Refining an antibody Fv against a YfbM family protein

The target is a bacterial protein of the YfbM family. Its site consists of helices and adjoining loops, where alanines and larger nonpolar side chains lie among charged ones.

Target sequence: MGMSGNYFRTSESTVEKIRRGEIALSDLIYDKAEKEHIVDIDKAWHAIQFTLTGASYGGDDDNIFSRLVLSGNTLLEEDDDEFSSMLMAVPDVKALAAALALLTQEDFRERFNVQEMLENQIYPVTEDDDEEDFFEYVWDAVEELKEFFDDAAREGQAVIFYVM

Starting antibody Fv: VH: EVQLVQSGAEVKKPGSSVKVSCKASGYTFDDYAISWVRQAPGQGLEWMGVIVPYSGYTNYAQKFQGRVTITADESTSTAYMELSSLRSEDTAVYYCARGGEKPSKDLAYWGQGTLVTVSS VL: NFMLTQPHSVSESPGKTVTISCTRSSGSIRSYGVQWYQQRPGSAPTTVIYENNKRPSGVPDRFSGSIDSSSNSASLTISGLKTEDEADYYCQSLNYDTLSMVFGGGTKLTVL

Backbone model:
């Protein structure tokens, strides 16, 4: 079974409507009109979290990348029968866009460590994975996030991370 | 040709504010971050903060948080740094600088510097 | 947060080689690259090394940069010293957690 990480960029007013229960997040992420505002990074999200923060979840408050994936800043109270969602407010989106734009492939490769991921049970890595193929897979996702966050920052948007 | 041209030297009293301008030319202003760096007489370089004009993102060194404001005016291709509650320790040359890349880890292009003297 | 520590001054004769160190106080020196700037009196700084060991166009190949993980330091090496190399030299790195730039304290190079 695969767990895909997704990012949805939208206005602050839309986020407030979701928090007030006036619209459901599911109504937006399954809306065909919103497809261009969603990026699916597949199974790369946990490796990105670990590589950029050194932690399986969360991370140091001072590390901006602790807010990128598994921040703990939930959009709604978690339901057992629904996916988790995490909110990045506009100031965090702008900071994350800047941080991602500075990140080179060389920088990411210096931090990328499959053996440490195995030791920390990072999804979905296994001992059978080819390290270079897995690096390229994860880095391709980072490149997609660079473009996605740049677009969101330029438009003054918030971003919602969710796993499906 | 990338150029950063700063406003002229200023003499200020303690407790006042200063606003230094940095007019950019030779590139698309919105696409590149502008940092501000100062250097007190006989001292080293000290990073103050940055603006990314296209998003309005700003970030300030903790030492200056609450006293510095960095802004950009895209219509005039000009960045500004305002430092408030001036003290004698703020006497320095203030530089604006642009990275070599759209975001950059280095500062490849520098203004000529602006001397701000704070004296009673 | 980290600091970059440089010697206050170094001196060497023309034609010789000098090395200027830059030690990072916490976290790895390999993180996010080290830049080196030259500043002559009365002038703005100019880049001589970026991303640890890369030279901008126009910088002579007698300028080189290196990293030593065991001492958690970077080094600027200038071979074949010339009197025109007399300047202040600053190392700089990015604090990626805060998105801030950190400069070393600077090193005055005297060519005697």
């Amino acid at each position: 079974m695969g767990m895909s990480g997704n990012y949805f960029r939208t206005s602050e007013s839309t986020v407030e409507k979701i928090r007030r229960g006036e619209i459901a997040l599911s109504d937006l992420i399954y809306d065909k009109a919103e497809k261009e505002h969603i990026v699916d990074i597949d199974k790369a999200w946990h490796a990105i979290q670990f590589t950029l923060t050194g932690a399986s979840y969360g991370g140091d408050d001072d590390n901006i990348f602790s807010r990128l994936v598994l921040s703990g800043n939930t959009l709604l109270e978690e339901d057992d029968d629904e996916f988790s969602s995490m909110l990045m407010a506009v100031p965090d989106v702008k900071a994350l866009a800047a941080a991602l734009a500075l990140l080179t492939q060389e920088d990411f490769r210096e931090r990328f460590n499959v053996q440490e991921m195995l030791e920390n049970q990072i999804y979905p890595v296994t001992e059978d994975d080819d390290e270079e193929d897995f690096f390229e897979y994860v880095w391709d996702a980072v490149e997609e996030l660079k473009e996605f966050f740049d677009d969101a920052a330029r438009e003054g948007q918030a971003v919602i991370f969710y796993v499906m | 040709e990338v150029q950063l041209v700063q406003s002229g030297a200023e003499v200020k009293k303690p407790g006042s504010s200063v606003k230094v301008s940095c007019k950019a030319s030779g590139y698309t202003f919105d696409d590149y971050a502008i940092s501000w760096v100062r250097q007190a007489p006989g001292q080293g370089l000290e990073w103050m903060g940055v603006i990314v004009p296209y998003s309005g993102y700003t970030n300030y060194a903790q030492k200056f948080q609450g006293r510095v404001t960095i802004t950009a005016d895209e219509s005039t291709s000009t960045a500004y740094m305002e430092l408030s509650s001036l003290r004698s320790e703020d006497t320095a040359v203030y530089y604006c600088a642009r990275g070599g890349e759209k975001p950059s880890k280095d500062l490849a292009y520098w203004g000529q510097g602006t001397l701000v003297t704070v004296s009673s | 947060n980290f600091m970059l520590t440089q010697p206050h001054s170094v001196s060497e004769s023309p034609g010789k080689t000098v090395t200027i160190s830059c030690t990072r106080s916490s976290g790895s020196i390999r993180s996010y690259g080290v830049q080196w700037y030259q500043q002559r009196p009365g002038s703005a700084p100019t880049t001589v090394i970026y991303e640890n060991n890369k030279r901008p166009s126009g910088v002579p190949d007698r300028f080189s940069g290196s990293i030593d993980s065991s001492s958690n330091s970077a080094s600027l090496t200038i071979s074949g010293l010339k009197t025109e190399d007399e300047a202040d030299y600053y190392c700089q790195s990015l604090n990626y957690d805060t998105l801030s730039m950190v400069f070393g304290g600077g090193t005055k190079l005297t060519v005697l």

Residues are numbered sequentially along each chain, and the binder's are marked heavy or light. All structures and binding effects here are inferred by computation, and none has been observed experimentally. Each candidate is made from, and compared with, the best design so far, called the working design.

Q: What does heavy S55N/S104A do in CDR-H2 and CDR-H3?

A: Predicted affinity falls. Heavy N55 keeps the serine's backbone hydrogen bond to target K94 and its contact with target A153, while heavy 104 only grazes target L102 either way. These contacts leave the loss unexplained.

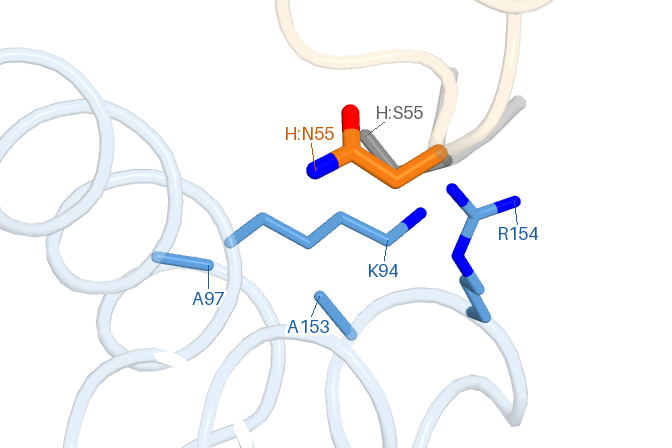
Heavy S55N near target K94, A153 and R154, with the old side chain gray, the new one orange and target residues blue. Each close-up shows one of several predicted models, with close polar atoms joined by dashes; the text goes by what most predictions agree on, which may be fewer bonds.

Q: How does heavy K105R/light Y32N fare?

A: It is predicted to be deleterious. In CDR-H3, arginine preserves the salt bridge to target D107. In CDR-L1, tyrosine lies against target D107 and R111 and hydrogen-bonds to the latter, whereas the shorter asparagine scarcely reaches D107. That may be the cost, though neither replacement is isolated.

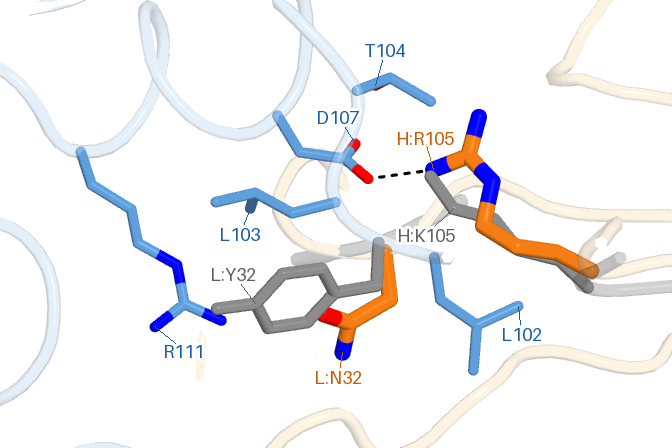
Heavy K105R/light Y32N with target L102, D107 and R111.

Q: What about light Y32E?

A: The replacement is predicted to be neutral and is not kept. Glutamate gives up the tyrosine's packing and hydrogen bond, merely brushing target D107 and R111. Its negative charge near that arginine may compensate.

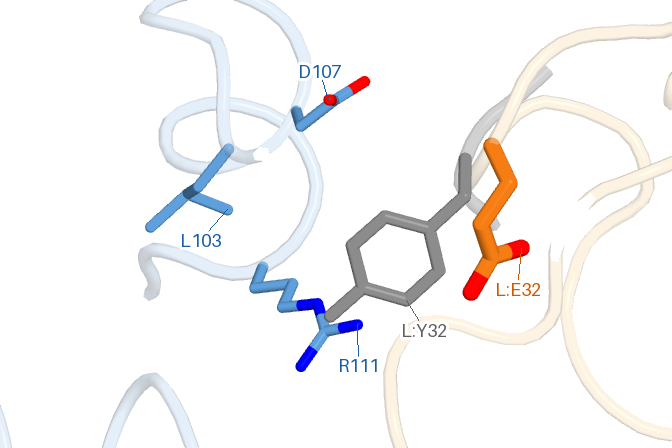
Light Y32E with target L103, D107 and R111.

Q: And the opposite charge, light Y32R?

A: Predicted affinity falls sharply. Arginine loses the tyrosine's contacts and forms no lasting ones of its own. Since glutamate is tolerated, positive charge near target R111 is a likelier cause than the missing ring.

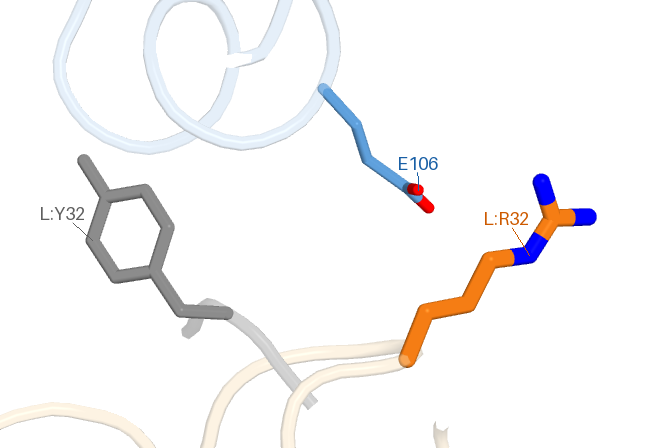
Light Y32R and target E106, with the old binder overlaid on the new pose.

Q: What follows from heavy S55N/Y57K, both in CDR-H2?

A: Predicted affinity is far lower. Heavy Y57 rests on target K94, A95 and A98, where a lysine would plausibly meet both like charge and nonpolar surface. The candidate cannot be placed reliably, so its contacts are unknown, and heavy S55N may contribute.

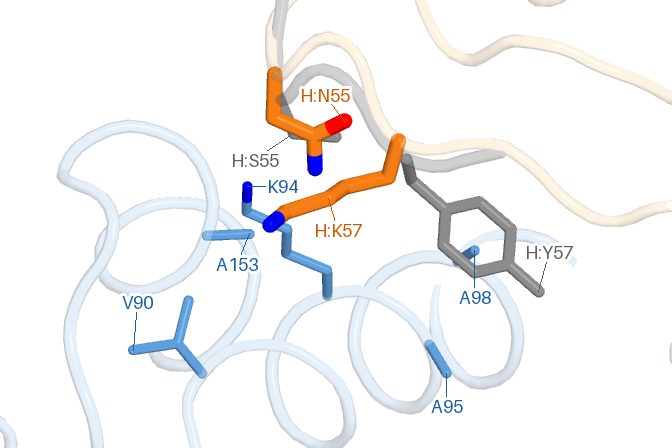
Heavy S55N/Y57K overlaid on the working design's pose, with target K94, A95, A98 and A153.

Q: What is the effect of heavy Y57R/P103E?

A: The pair is predicted to be strongly deleterious. Charges replace both the ring at heavy 57 and the CDR-H3 proline lying against target A101 and L102. No dependable binding geometry emerges, perhaps because these largely nonpolar patches offer little to charged groups.

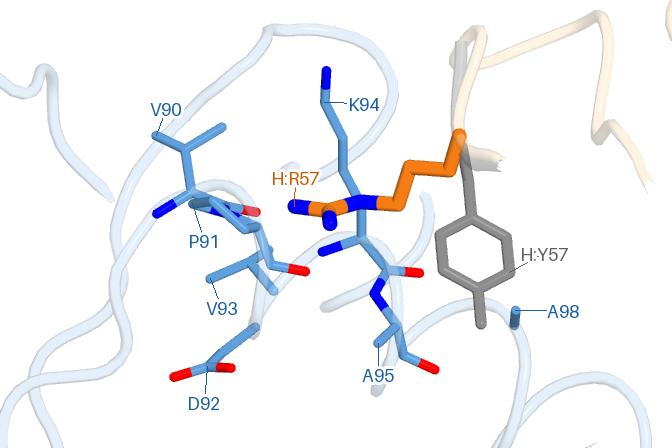
Heavy Y57R overlaid on the working design's pose, with target K94, A95 and A98.

Q: How does heavy Y57F/light L99F compare?

A: Predicted affinity rises, and this becomes the working design. Heavy F57 covers target K94, A95 and A98 without the hydroxyl. In CDR-L3, light L99 touches target A99, while the larger phenylalanine also reaches target A98 and L102. Nearby, light D97 gains a salt bridge to target R111. Broader nonpolar contact may help, but the replacements cannot be credited separately.

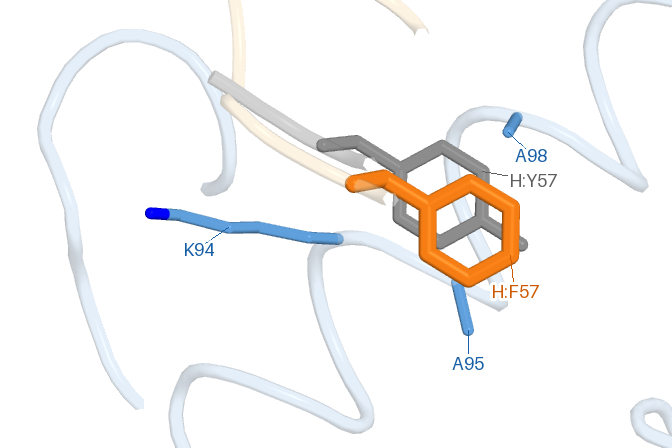
Heavy Y57F with target K94, A95 and A98.

Q: What happens with heavy E101K/light Y96L?

A: Predicted affinity is much higher, and both replacements are carried forward. Heavy 101, in CDR-H3, has no persistent target contact before or after. In CDR-L3, leucine keeps the tyrosine's contacts with target F65, L102 and L103, and trades target D107 for A99. It may fit this nonpolar cluster better, although the heavy-chain charge reversal could also act at a distance.

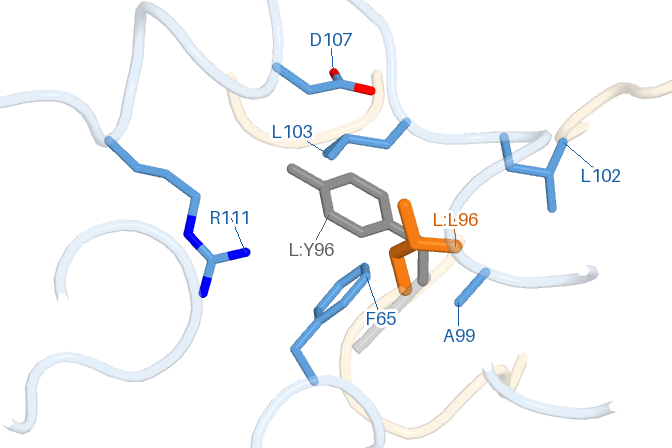
Light Y96L with target F65, A99, L102, L103 and D107.

Q: What does a larger ring, heavy F57W, do?

A: Predicted affinity is essentially unchanged, so phenylalanine stays. Tryptophan still covers target K94, A95 and A98 and adds target I64, but light F99 loses its contact with that same isoleucine. The two changes may cancel.

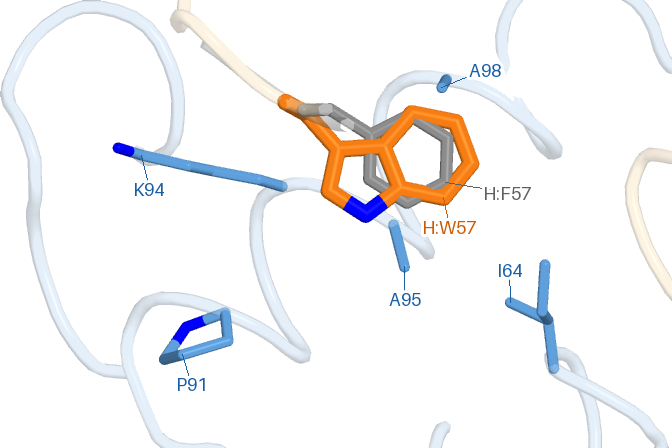
Heavy F57W with target I64, K94, A95 and A98.

Q: How does heavy G99A, in CDR-H3, fare?

A: It is predicted to be beneficial and joins the working design. Neither residue steadily contacts the target. Further along the loop, heavy K102 gains contact with target L102, and heavy P103 exchanges target A101 for T104. Alanine restricts the backbone more than glycine, so it may help by shaping the loop.

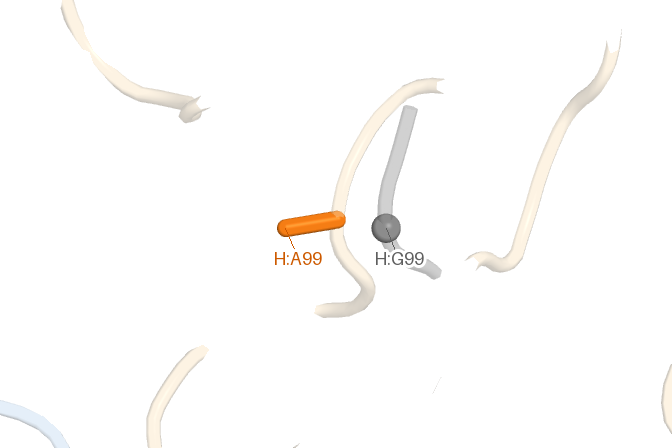
Heavy G99A, with no target residue near enough to draw.

Q: What results from heavy S104F/light L96I?

A: Predicted affinity falls steeply. Heavy 104 still only skims target L102. Isoleucine retains target F65 and L102 but loses L103, and elsewhere heavy Y54 parts from target D150 and R154. Branching closer to the backbone at light 96, or extra bulk at heavy 104, may shift the fit.

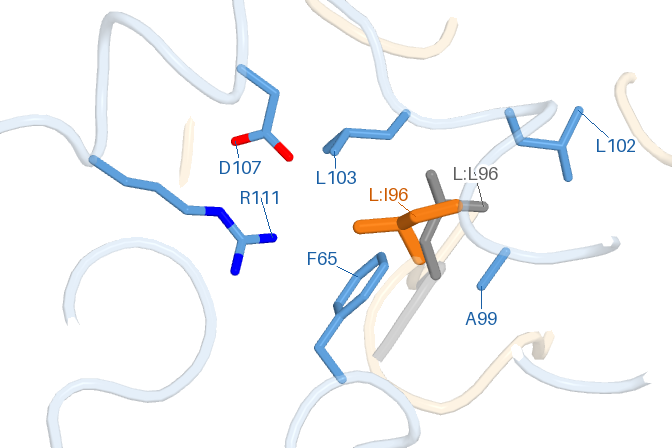
Light L96I with target F65, L102 and L103.

Q: What about heavy Y54V/light F99D?

A: This candidate is predicted to be highly deleterious. In CDR-H2, heavy Y54 hydrogen-bonds to target D150 and leans on target R154, and valine has neither its hydroxyl nor its reach. Aspartate puts a charge where light F99 covers target A98, A99 and L102. Either could hurt, but the modelled complex is too uncertain to show new contacts.

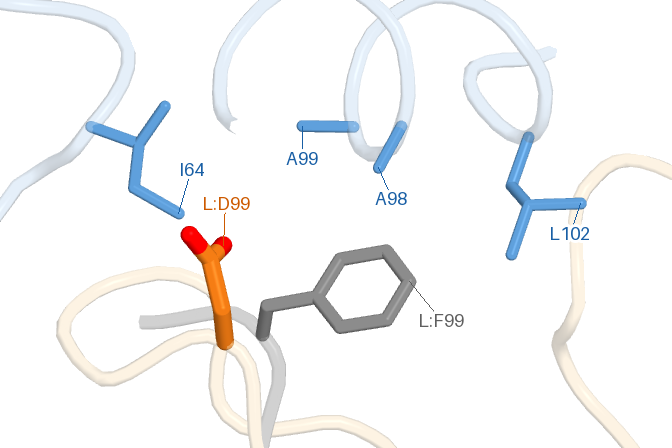
Light F99D overlaid on the working design's pose, with target I64, A98, A99 and L102.

Q: How does light Y32R behave in the present working design?

A: Predicted affinity is lower. The tyrosine's contact with target D107 and hydrogen bond to target R111 give way to a positive charge close to R111. This supports repulsion as the explanation.

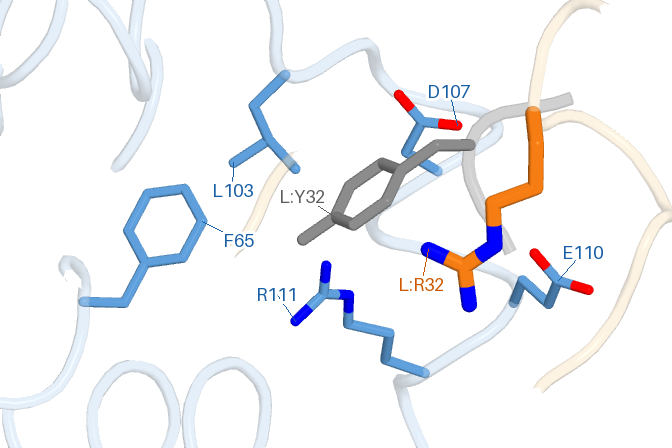
Light Y32R with target D107, E110 and R111.

Q: What does heavy S55W/F57M do?

A: Predicted affinity falls a long way. Tryptophan loses the serine's backbone hydrogen bond to target K94, yet spreads over target A97, A98, A101 and A153 and hydrogen-bonds to D150. Methionine keeps the phenylalanine's partners. Meanwhile, CDR-H3 loses contacts with target L102 and T104, so the added bulk may disturb the wider interface, though losing the ring could also matter.

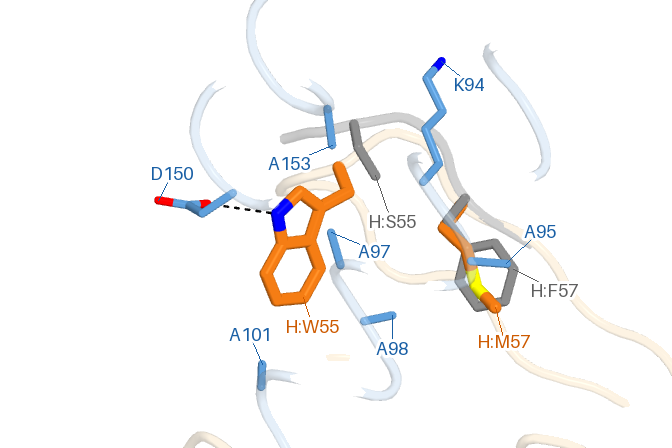
Heavy S55W/F57M with target K94, A98, A101 and D150.

Q: How does heavy Y54M/F57N compare?

A: It is predicted to be strongly deleterious. Methionine cannot reproduce the tyrosine's hydrogen bond to target D150, and asparagine offers less nonpolar surface to target K94, A95 and A98. With no trustworthy placement for the candidate, these remain possible causes only.

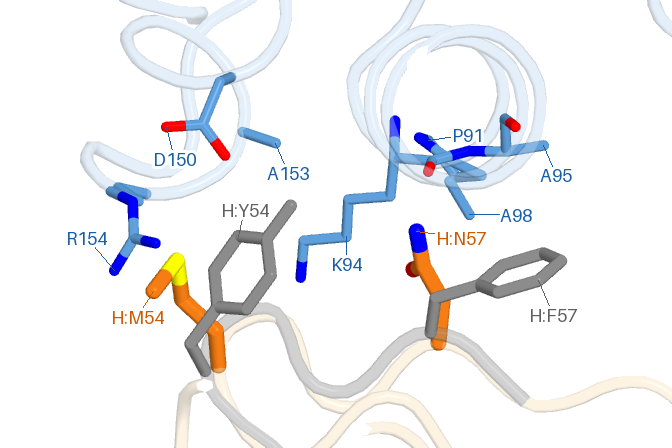
Heavy Y54M/F57N overlaid on the working design's pose, with target K94, A98, D150 and R154.

Q: What is the effect of light L96F/T98A?

A: Predicted affinity is much lower. Phenylalanine meets target F65, L102 and L103 just as leucine does. Threonine lightly touches target D62 and I64, and alanine only D62. Elsewhere, heavy K102 loses packing against target L102, and light R30 against target E110. These modest changes do not clearly explain so large a loss.

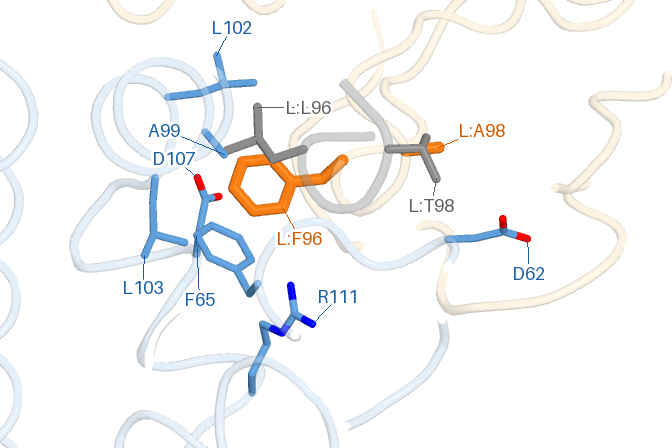
Light L96F/T98A with target D62, F65, L102 and L103.

The best design overall carries heavy Y57F/G99A/E101K and light Y96L/L99F, and its predicted affinity is far higher than the starting design's.

Final sequence: VH: EVQLVQSGAEVKKPGSSVKVSCKASGYTFDDYAISWVRQAPGQGLEWMGVIVPYSGFTNYAQKFQGRVTITADESTSTAYMELSSLRSEDTAVYYCARAGKKPSKDLAYWGQGTLVTVSS VL: NFMLTQPHSVSESPGKTVTISCTRSSGSIRSYGVQWYQQRPGSAPTTVIYENNKRPSGVPDRFSGSIDSSSNSASLTISGLKTEDEADYYCQSLNLDTFSMVFGGGTKLTVL

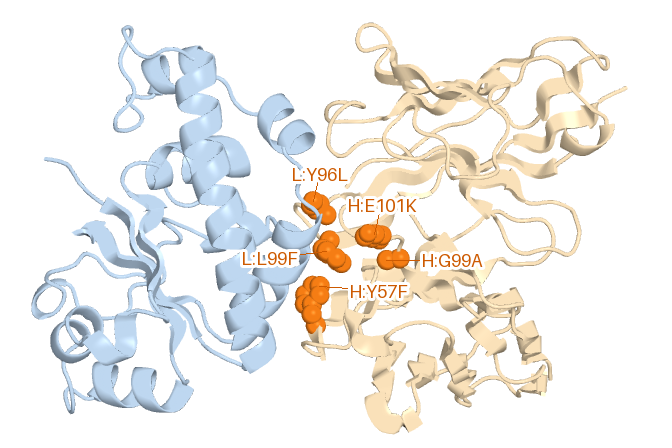
The whole final complex, with the target pale blue, the binder pale orange and side chains that differ from the start as orange spheres.

The predictions favor nonpolar side chains on the target's nonpolar patches: leucine at light 96 against target F65, L102 and L103, phenylalanine at light 99 over target A98, A99 and L102, and an aromatic ring at heavy 57 on target K94, A95 and A98. Most of this evidence comes from paired replacements. Alanine at heavy 99 is favored on its own, apparently through loop shape.

Around these, the favored design keeps polar links from heavy Y54 to target D150, heavy S55 to target K94, heavy K105 to target D107, and light Y32 and D97 to target R111. The predictions argue against arginine at light 32 and, less separably, against charge at heavy 57 or light 99, removing the tyrosine at heavy 54, enlarging heavy 55, and isoleucine or phenylalanine at light 96.